# Reading an antibody interface on a bacterial glutaredoxin

Target, a glutaredoxin from Gammaproteobacteria: MPRYILDESKIHPRIQSTVENSFREVVEEVISMVEKEPVVVIGMAGNPNCKRACKILDKQKKAYRYVEYGSYLKEWRKRNALKMWTGWKTFPMVFIDGILIGGAEDLKKWGQGE

Starting antibody Fv: VH: QVQLQQSGAELVKPGASVKISCKASGYTFIYARDNWVKQRPGKGLEWIGQIYPDDGDTNYNGKFKGKATLTADKSSSTAYMQFSSLTSEDSAVYFCARRVVSYEGLQFYWGQGTTLTVSS VL: DIQMTQTTSSLSASLGDRVSISCRASQDIDRYLNWYQQKPDGTVKLLIHYTAFLQSGVPSRFSGSGFGTDYSLTITNLEQEDIATYFCQQTLSFPYTFGAGTKLEIK

Structure prediction before any mutation:
Amino acid sequence: MPRYILDESKIHPRIQSTVENSFREVVEEVISMVEKEPVVVIGMAGNPNCKRACKILDKQKKAYRYVEYGSYLKEWRKRNALKMWTGWKTFPMVFIDGILIGGAEDLKKWGQGE
Amino acid sequence: QVQLQQSGAELVKPGASVKISCKASGYTFIYARDNWVKQRPGKGLEWIGQIYPDDGDTNYNGKFKGKATLTADKSSSTAYMQFSSLTSEDSAVYFCARRVVSYEGLQFYWGQGTTLTVSS
Amino acid sequence: DIQMTQTTSSLSASLGDRVSISCRASQDIDRYLNWYQQKPDGTVKLLIHYTAFLQSGVPSRFSGSGFGTDYSLTITNLEQEDIATYFCQQTLSFPYTFGAGTKLEIK
Repeated sequence: MPRYILDESKIHPRIQSTVENSFREVVEEVISMVEKEPVVVIGMAGNPNCKRACKILDKQKKAYRYVEYGSYLKEWRKRNALKMWTGWKTFPMVFIDGILIGGAEDLKKWGQGE
Repeated sequence: QVQLQQSGAELVKPGASVKISCKASGYTFIYARDNWVKQRPGKGLEWIGQIYPDDGDTNYNGKFKGKATLTADKSSSTAYMQFSSLTSEDSAVYFCARRVVSYEGLQFYWGQGTTLTVSS
Repeated sequence: DIQMTQTTSSLSASLGDRVSISCRASQDIDRYLNWYQQKPDGTVKLLIHYTAFLQSGVPSRFSGSGFGTDYSLTITNLEQEDIATYFCQQTLSFPYTFGAGTKLEIK
């Protein structure tokens, strides 16, 4: 069952441009990285699971692109846009070959053949 | 909605050149990789190479270097594969396959195939 | 080059059956493995990307699994439309090599 997204016909025309374009640039930046890099880890400063995800990949000797979008108080609007786009509400967001695997625990399970 | 349409069948003489096209409709030609695949009768599939339409970067199977040339026209959403110095070994069906990444995620499309016959 | 081996060239099964098609890589391919379906009319489509991720519009009776060098495609509740040749392909490193294919037929 696809996740709920409010239909465009239910958005007042006055705000439609704002809704459509809210932080589009950061989403497009991540899409570009995901296209170009086999493994992308999207994180935030001070999050232990972002470090854990990178350690898992380091132990597997896998190359990856790590990109950080601020900390708790910085760049939260960019992080919110990424959460709204993916539906994944926490960091890290780990992408492998264009697939959102999830966070650090999901990456660990995937790496174990699950 | 998205369709890949390849150019029609080709019957050519040995030594000739041919250019096969692969055109998409229904979306903007960005963040894509165009792959080309060869299939001879009774044989499996062979990867020829890929092109990134955004910057024109290419990667070739060494077996096809110097034989195949991949190009793309971003404005028309069309990828091309040109063969030169054709021999009977080049008679096959050729597919284009396009990998697209967008805000809707990762999507893959295949063309219908183009039959190339090289005959004296 | 990484070689992909599908040891079964042809497989016969009955409607409603469960079948599995194997694919083995000559080295660890880190789950970078796709499955393709080629219908008798020659048309090709991707079924499964990156070992296990089903493409949109592909019936849920198709699934993929694998790790390291050993991978499989499973079809449950086999239907007439599933008559096709199935190819695996590694996408870890160039050239992106294919298996020789497994032809699925109905008894």

HC and LC mark the binder's heavy and light chains, each numbered sequentially; residues without a chain label are the target's. The site spans a helical face bearing I31, E35 and K36, the strand-and-loop stretch I96 to I99, and the segment W110 to E114.

All structures and outcomes here are computed, and none has been measured. Each mutant is compared with the template, meaning the best design so far.

## 1. HC L106Q and LC R31T

Predicted binding deteriorates sharply after these changes. In the template, HC L106 in CDR-H3 rests on G98, while LC R31 in CDR-L1 lies against W110 and G113 and hydrogen-bonds to the W110 backbone. The mutant has no reliable pose. Glutamine's polarity or threonine's short reach could be responsible.

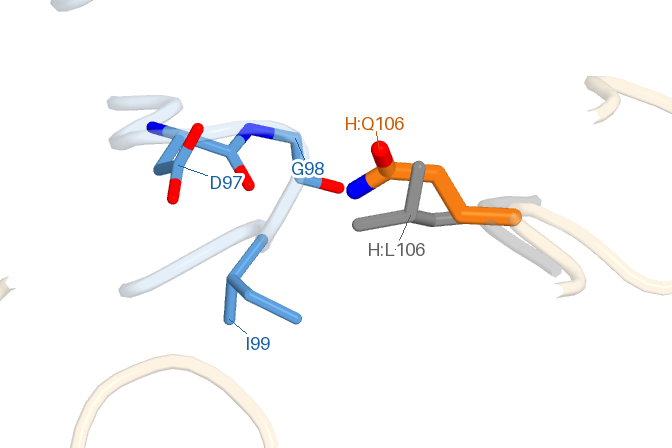
HC L106Q overlaid on the template's pose near D97, G98 and I99, with the old side chain gray, the new one orange and target residues blue. In every panel, a dashed line is a polar contact in that particular model; only those that persist from model to model count as bonds in the text.

## 2. LC H49Y and LC F53L

This pair is predicted to be strongly affinity-reducing. Framework residue LC H49 hydrogen-bonds to the side chain and backbone of D97, and LC F53 in CDR-L2 covers I99, I101 and W110. The mutant cannot be placed confidently. Tyrosine may be too long for histidine's bonding geometry, while leucine gives up a flat ring.

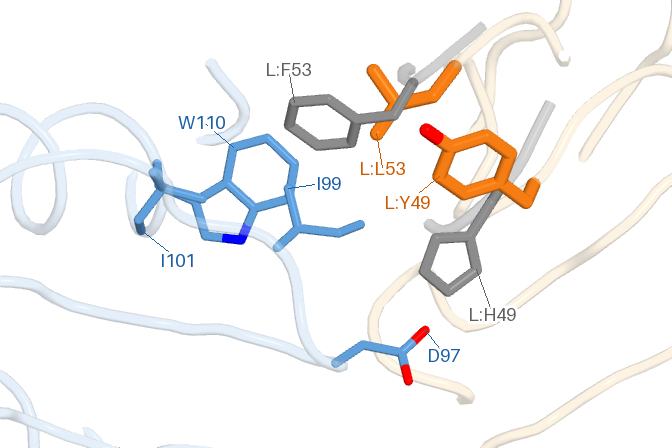
LC H49Y and LC F53L beside D97, I99, I101 and W110.

## 3. LC R31G and LC Y32V

Judged against the template, these changes greatly diminish modelled binding. The two CDR-L1 neighbors normally contact W110, G113 and D97. The new pose is uncertain, but shrinking both side chains plausibly leaves that surface uncovered.

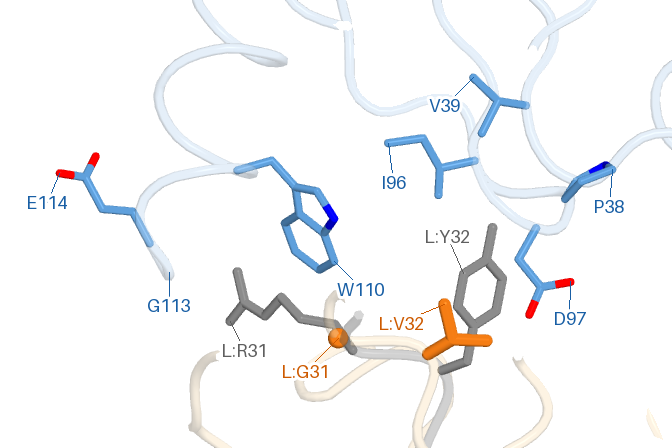
LC R31G and LC Y32V near P38, I96, D97, W110 and G113.

## 4. HC Y31L and LC T91A

The computed result is much weaker binding. HC Y31 in CDR-H1 lies on I31 and S32, whereas LC T91 in CDR-L3 only grazes D97. Losing the broad ring is the more obvious suspect, though neither change is isolated and no dependable pose emerges.

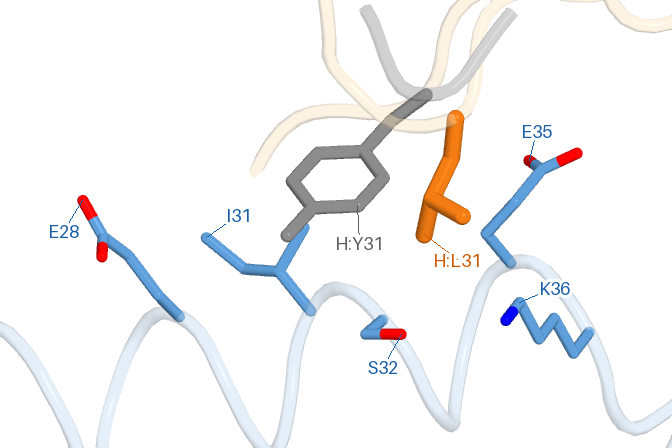
HC Y31L overlaid on the template's pose near I31, S32 and E35.

## 5. LC Y50L and LC F53H

Here the model expects binding to rise. LC L50 in CDR-L2 keeps tyrosine's packing on I96, D97, I99 and W110 but lacks its hydrogen bond to W110. LC H53 retains I99 and W110 and lets go of I101. Elsewhere, LC D30 stops packing on K62 and LC A52 leaves W110.

Leucine suits this largely greasy patch, but lost contacts do not explain a gain. Both changes enter the template.

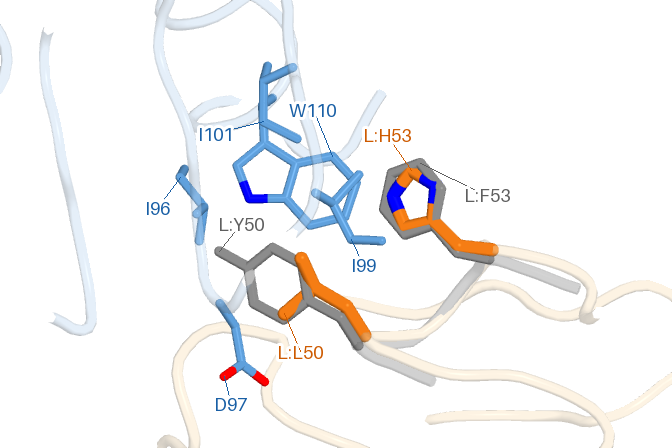
LC Y50L and LC F53H against I96, D97, I99, I101 and W110.

## 6. HC Y103A and HC L106S

With these changes, the complex is predicted to be far less stable. In the current template, HC Y103 in CDR-H3 hydrogen-bonds to R24 and E28, packs on V27, E28 and I31, and bonds to W85 through its backbone. HC L106 still covers G98. The mutant's placement is unresolved; alanine and serine probably strip away too much packing surface.

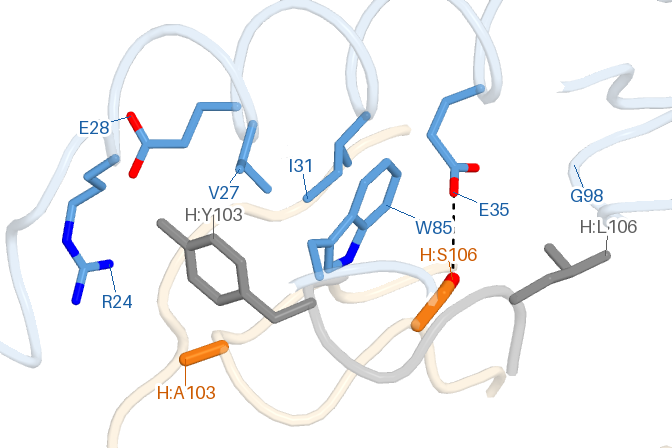
HC Y103A and HC L106S near R24, E28, I31, W85 and G98.

## 7. HC D54S and LC A52N

Modelled binding improves after this pair. HC position 54 in CDR-H2 has no persistent target contact before or after, and LC N52 just brushes W110, which alanine no longer does. Elsewhere, HC Y52 gains packing on E35, HC D55 a salt bridge to K36, and HC R99 packing on D97.

The benefit may be indirect, perhaps from CDR-H2 settling against the helix. Both changes are carried forward.

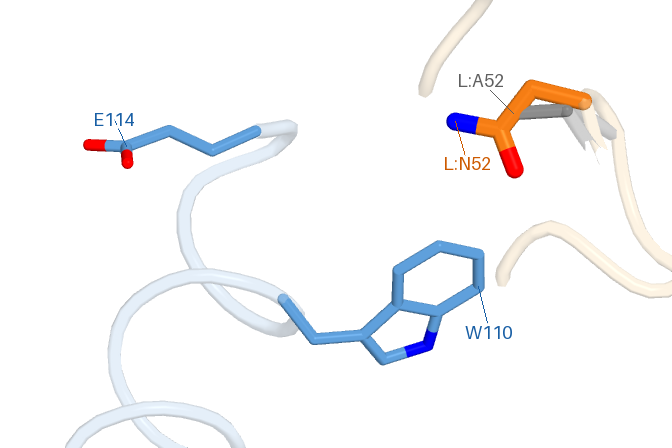
LC A52N beside W110 and E114.

## 8. HC Y52F and LC L50R

The prediction for this mutant is strongly affinity-reducing. HC Y52 in CDR-H2 leans on E35, and LC L50 sits among I96, D97, I99 and W110. No trustworthy pose results. Phenylalanine removes only a hydroxyl, so the likelier problem is arginine's charge among hydrophobic side chains, even with D97 nearby.

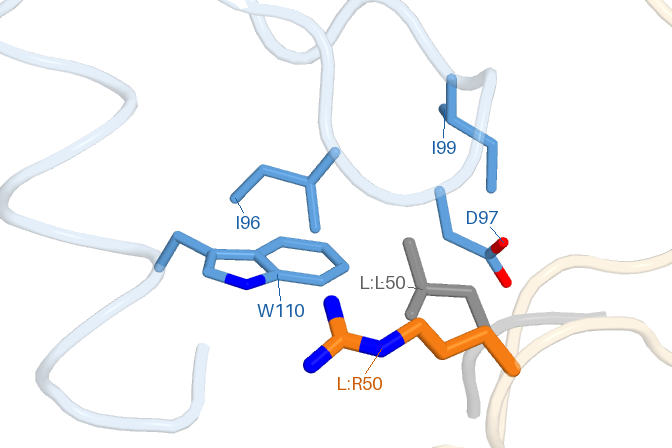
LC L50R amid I96, D97, I99 and W110.

## 9. HC Y31L and HC R99Y

Relative to the template, these changes confer much poorer predicted binding. HC Y31 now spans I31, S32 and E35, and HC R99 in CDR-H3 forms a salt bridge with D97. The new geometry is unclear, but tyrosine cannot supply that positive charge, and leucine offers the helix less surface.

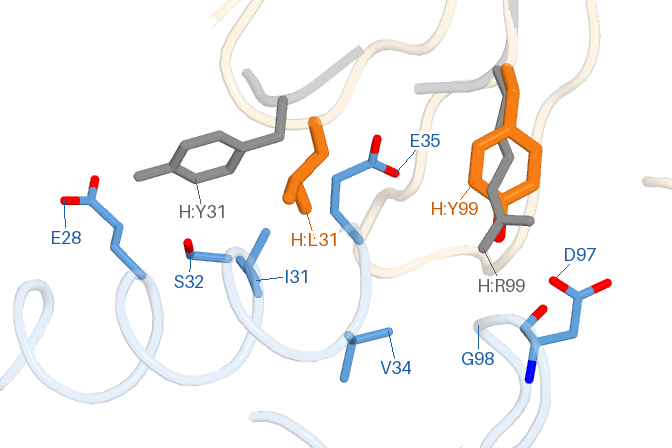
HC Y31L and HC R99Y overlaid on the template's pose near I31, S32, E35 and D97.

## 10. LC R31G and LC N52A

Computed binding is far weaker. LC R31 packs on W110 and G113 and hydrogen-bonds to the backbones of W110 and E114; glycine merely skims W110. LC A52 loses asparagine's light touch there. HC Y52 packing on E35, LC H53 packing on W110 and the bond from LC H49 to the D97 backbone also disappear. This suggests arginine anchors the wider interface, although the reversion at LC 52 may contribute.

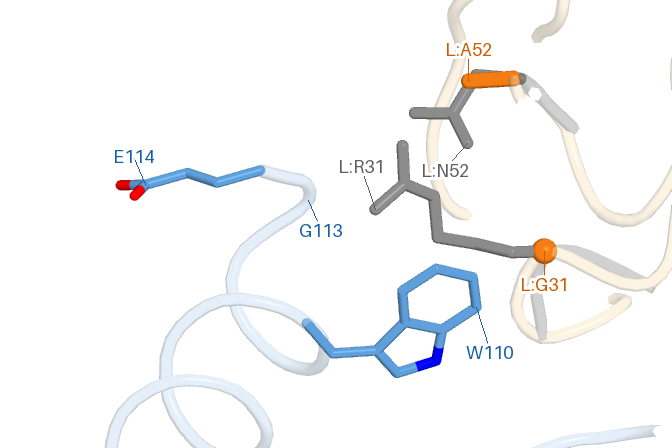
LC R31G and LC N52A near W110, G113 and E114.

## 11. HC L106I and LC R31K

The model expects binding to hold roughly steady. HC I106 covers G98 as leucine does. LC K31 preserves the backbone bonds to W110 and E114 and the packing on W110, but not on G113. HC R99 also stops packing on D97. Keeping a hydrophobe at one position and a long cationic donor at the other apparently suffices. The template stays as it is.

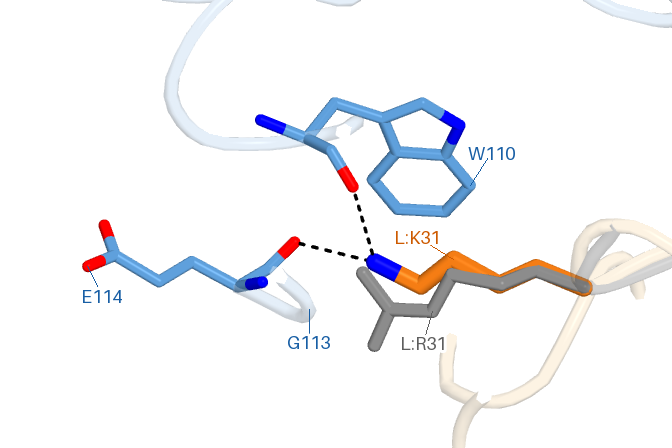
LC R31K beside W110, G113 and E114.

## 12. HC R33N and HC R99H

If the binder acquires both changes, the modelled complex is much less stable. HC R33 in CDR-H1 engages E35 by a salt bridge and a backbone hydrogen bond, while HC R99 pairs with D97. The mutant finds no convincing pose, plausibly because shorter, largely neutral side chains leave both acids without partners.

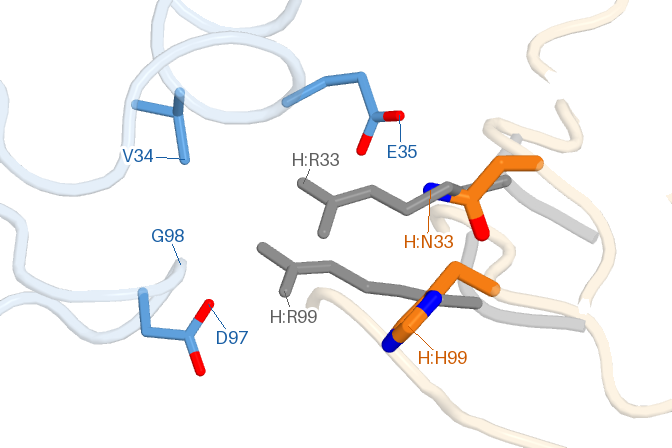
HC R33N and HC R99H overlaid on the template's pose near E35 and D97.

## 13. HC Y31L and HC R33P

Predicted binding drops steeply. Both template residues meet E35, with HC Y31 also covering I31 and S32. The resulting pose is too uncertain to read, but proline cannot donate arginine's hydrogen bond and may distort CDR-H1. HC Y31L again has a companion, so its own cost is unknown.

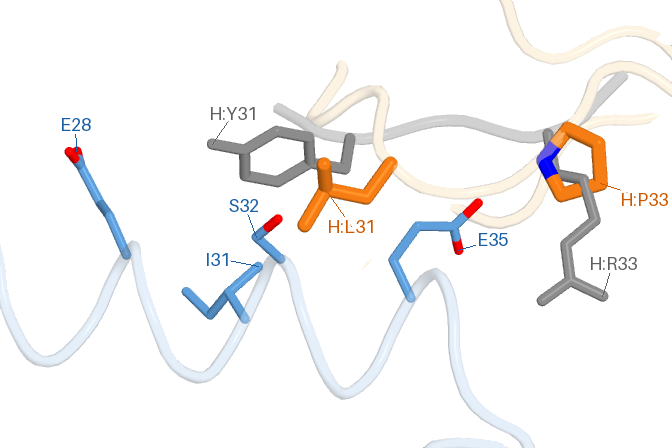
HC Y31L and HC R33P overlaid on the template's pose near I31, S32 and E35.

## 14. HC P53F and LC Y32F

This pair is predicted to be affinity-enhancing. LC F32 keeps tyrosine's packing on I96 and D97 and adds P38, while LC N52 now packs on W110. HC position 53 in CDR-H2 stays without steady target contact. Dropping the hydroxyl may let the ring sit closer to nonpolar P38, though HC P53F could help by reshaping its loop. Both changes are kept.

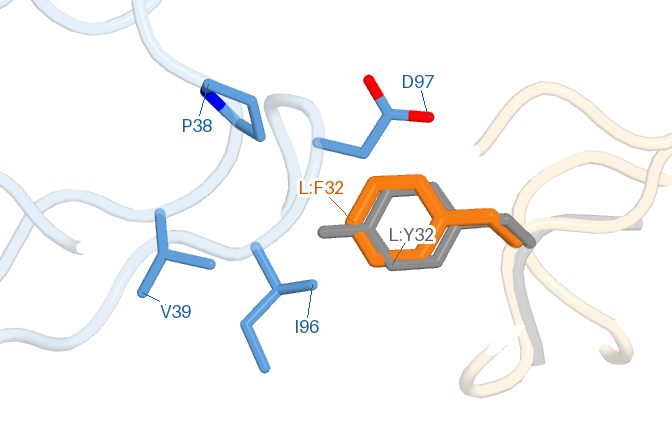
LC Y32F beside P38, V39, I96 and D97.

## What the target wants

The best design is mutant 14: VH: QVQLQQSGAELVKPGASVKISCKASGYTFIYARDNWVKQRPGKGLEWIGQIYFSDGDTNYNGKFKGKATLTADKSSSTAYMQFSSLTSEDSAVYFCARRVVSYEGLQFYWGQGTTLTVSS VL: DIQMTQTTSSLSASLGDRVSISCRASQDIDRFLNWYQQKPDGTVKLLIHLTNHLQSGVPSRFSGSGFGTDYSLTITNLEQEDIATYFCQQTLSFPYTFGAGTKLEIK

It carries HC P53F and D54S with LC Y32F, Y50L, A52N and F53H. Its interface is confidently modelled, and its predicted binding is far better than the starting Fv's.

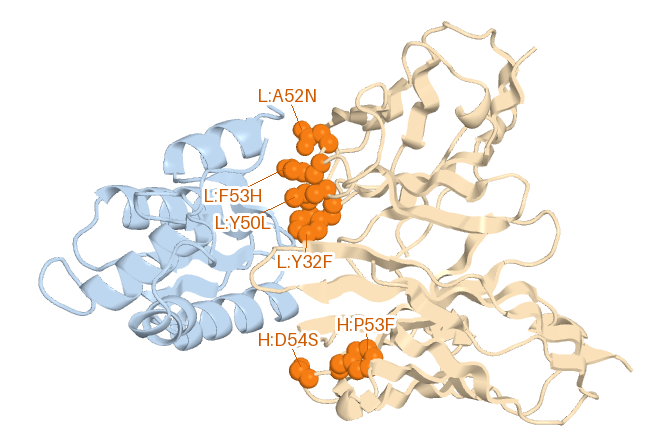
The final complex, with the target pale blue, the binder pale orange and side chains that differ from the start as orange spheres.

The predictions favor complementary polar groups around a hydrophobic patch. D97 takes positive charge from HC R99 and a backbone hydrogen bond from LC H49. HC R33 bonds to the E35 backbone, and K36 pairs with acidic HC D55 and D57. The W110 and E114 backbones suit a long donor at LC 31, either arginine or lysine.

For packing, the favored arrangement is LC F32, L50 and H53 across P38, I96, I99 and W110, leucine or isoleucine at HC 106 over G98, and tyrosines at HC 31, 52 and 103 along the helix.

The predictions argue against shortening LC 31, removing the HC 33 and 99 arginines, placing charge at LC 50, making HC 106 polar, or trimming the rings at HC 31, HC 103 and LC 32. Because every mutant pairs two changes, each single-position preference remains an inference.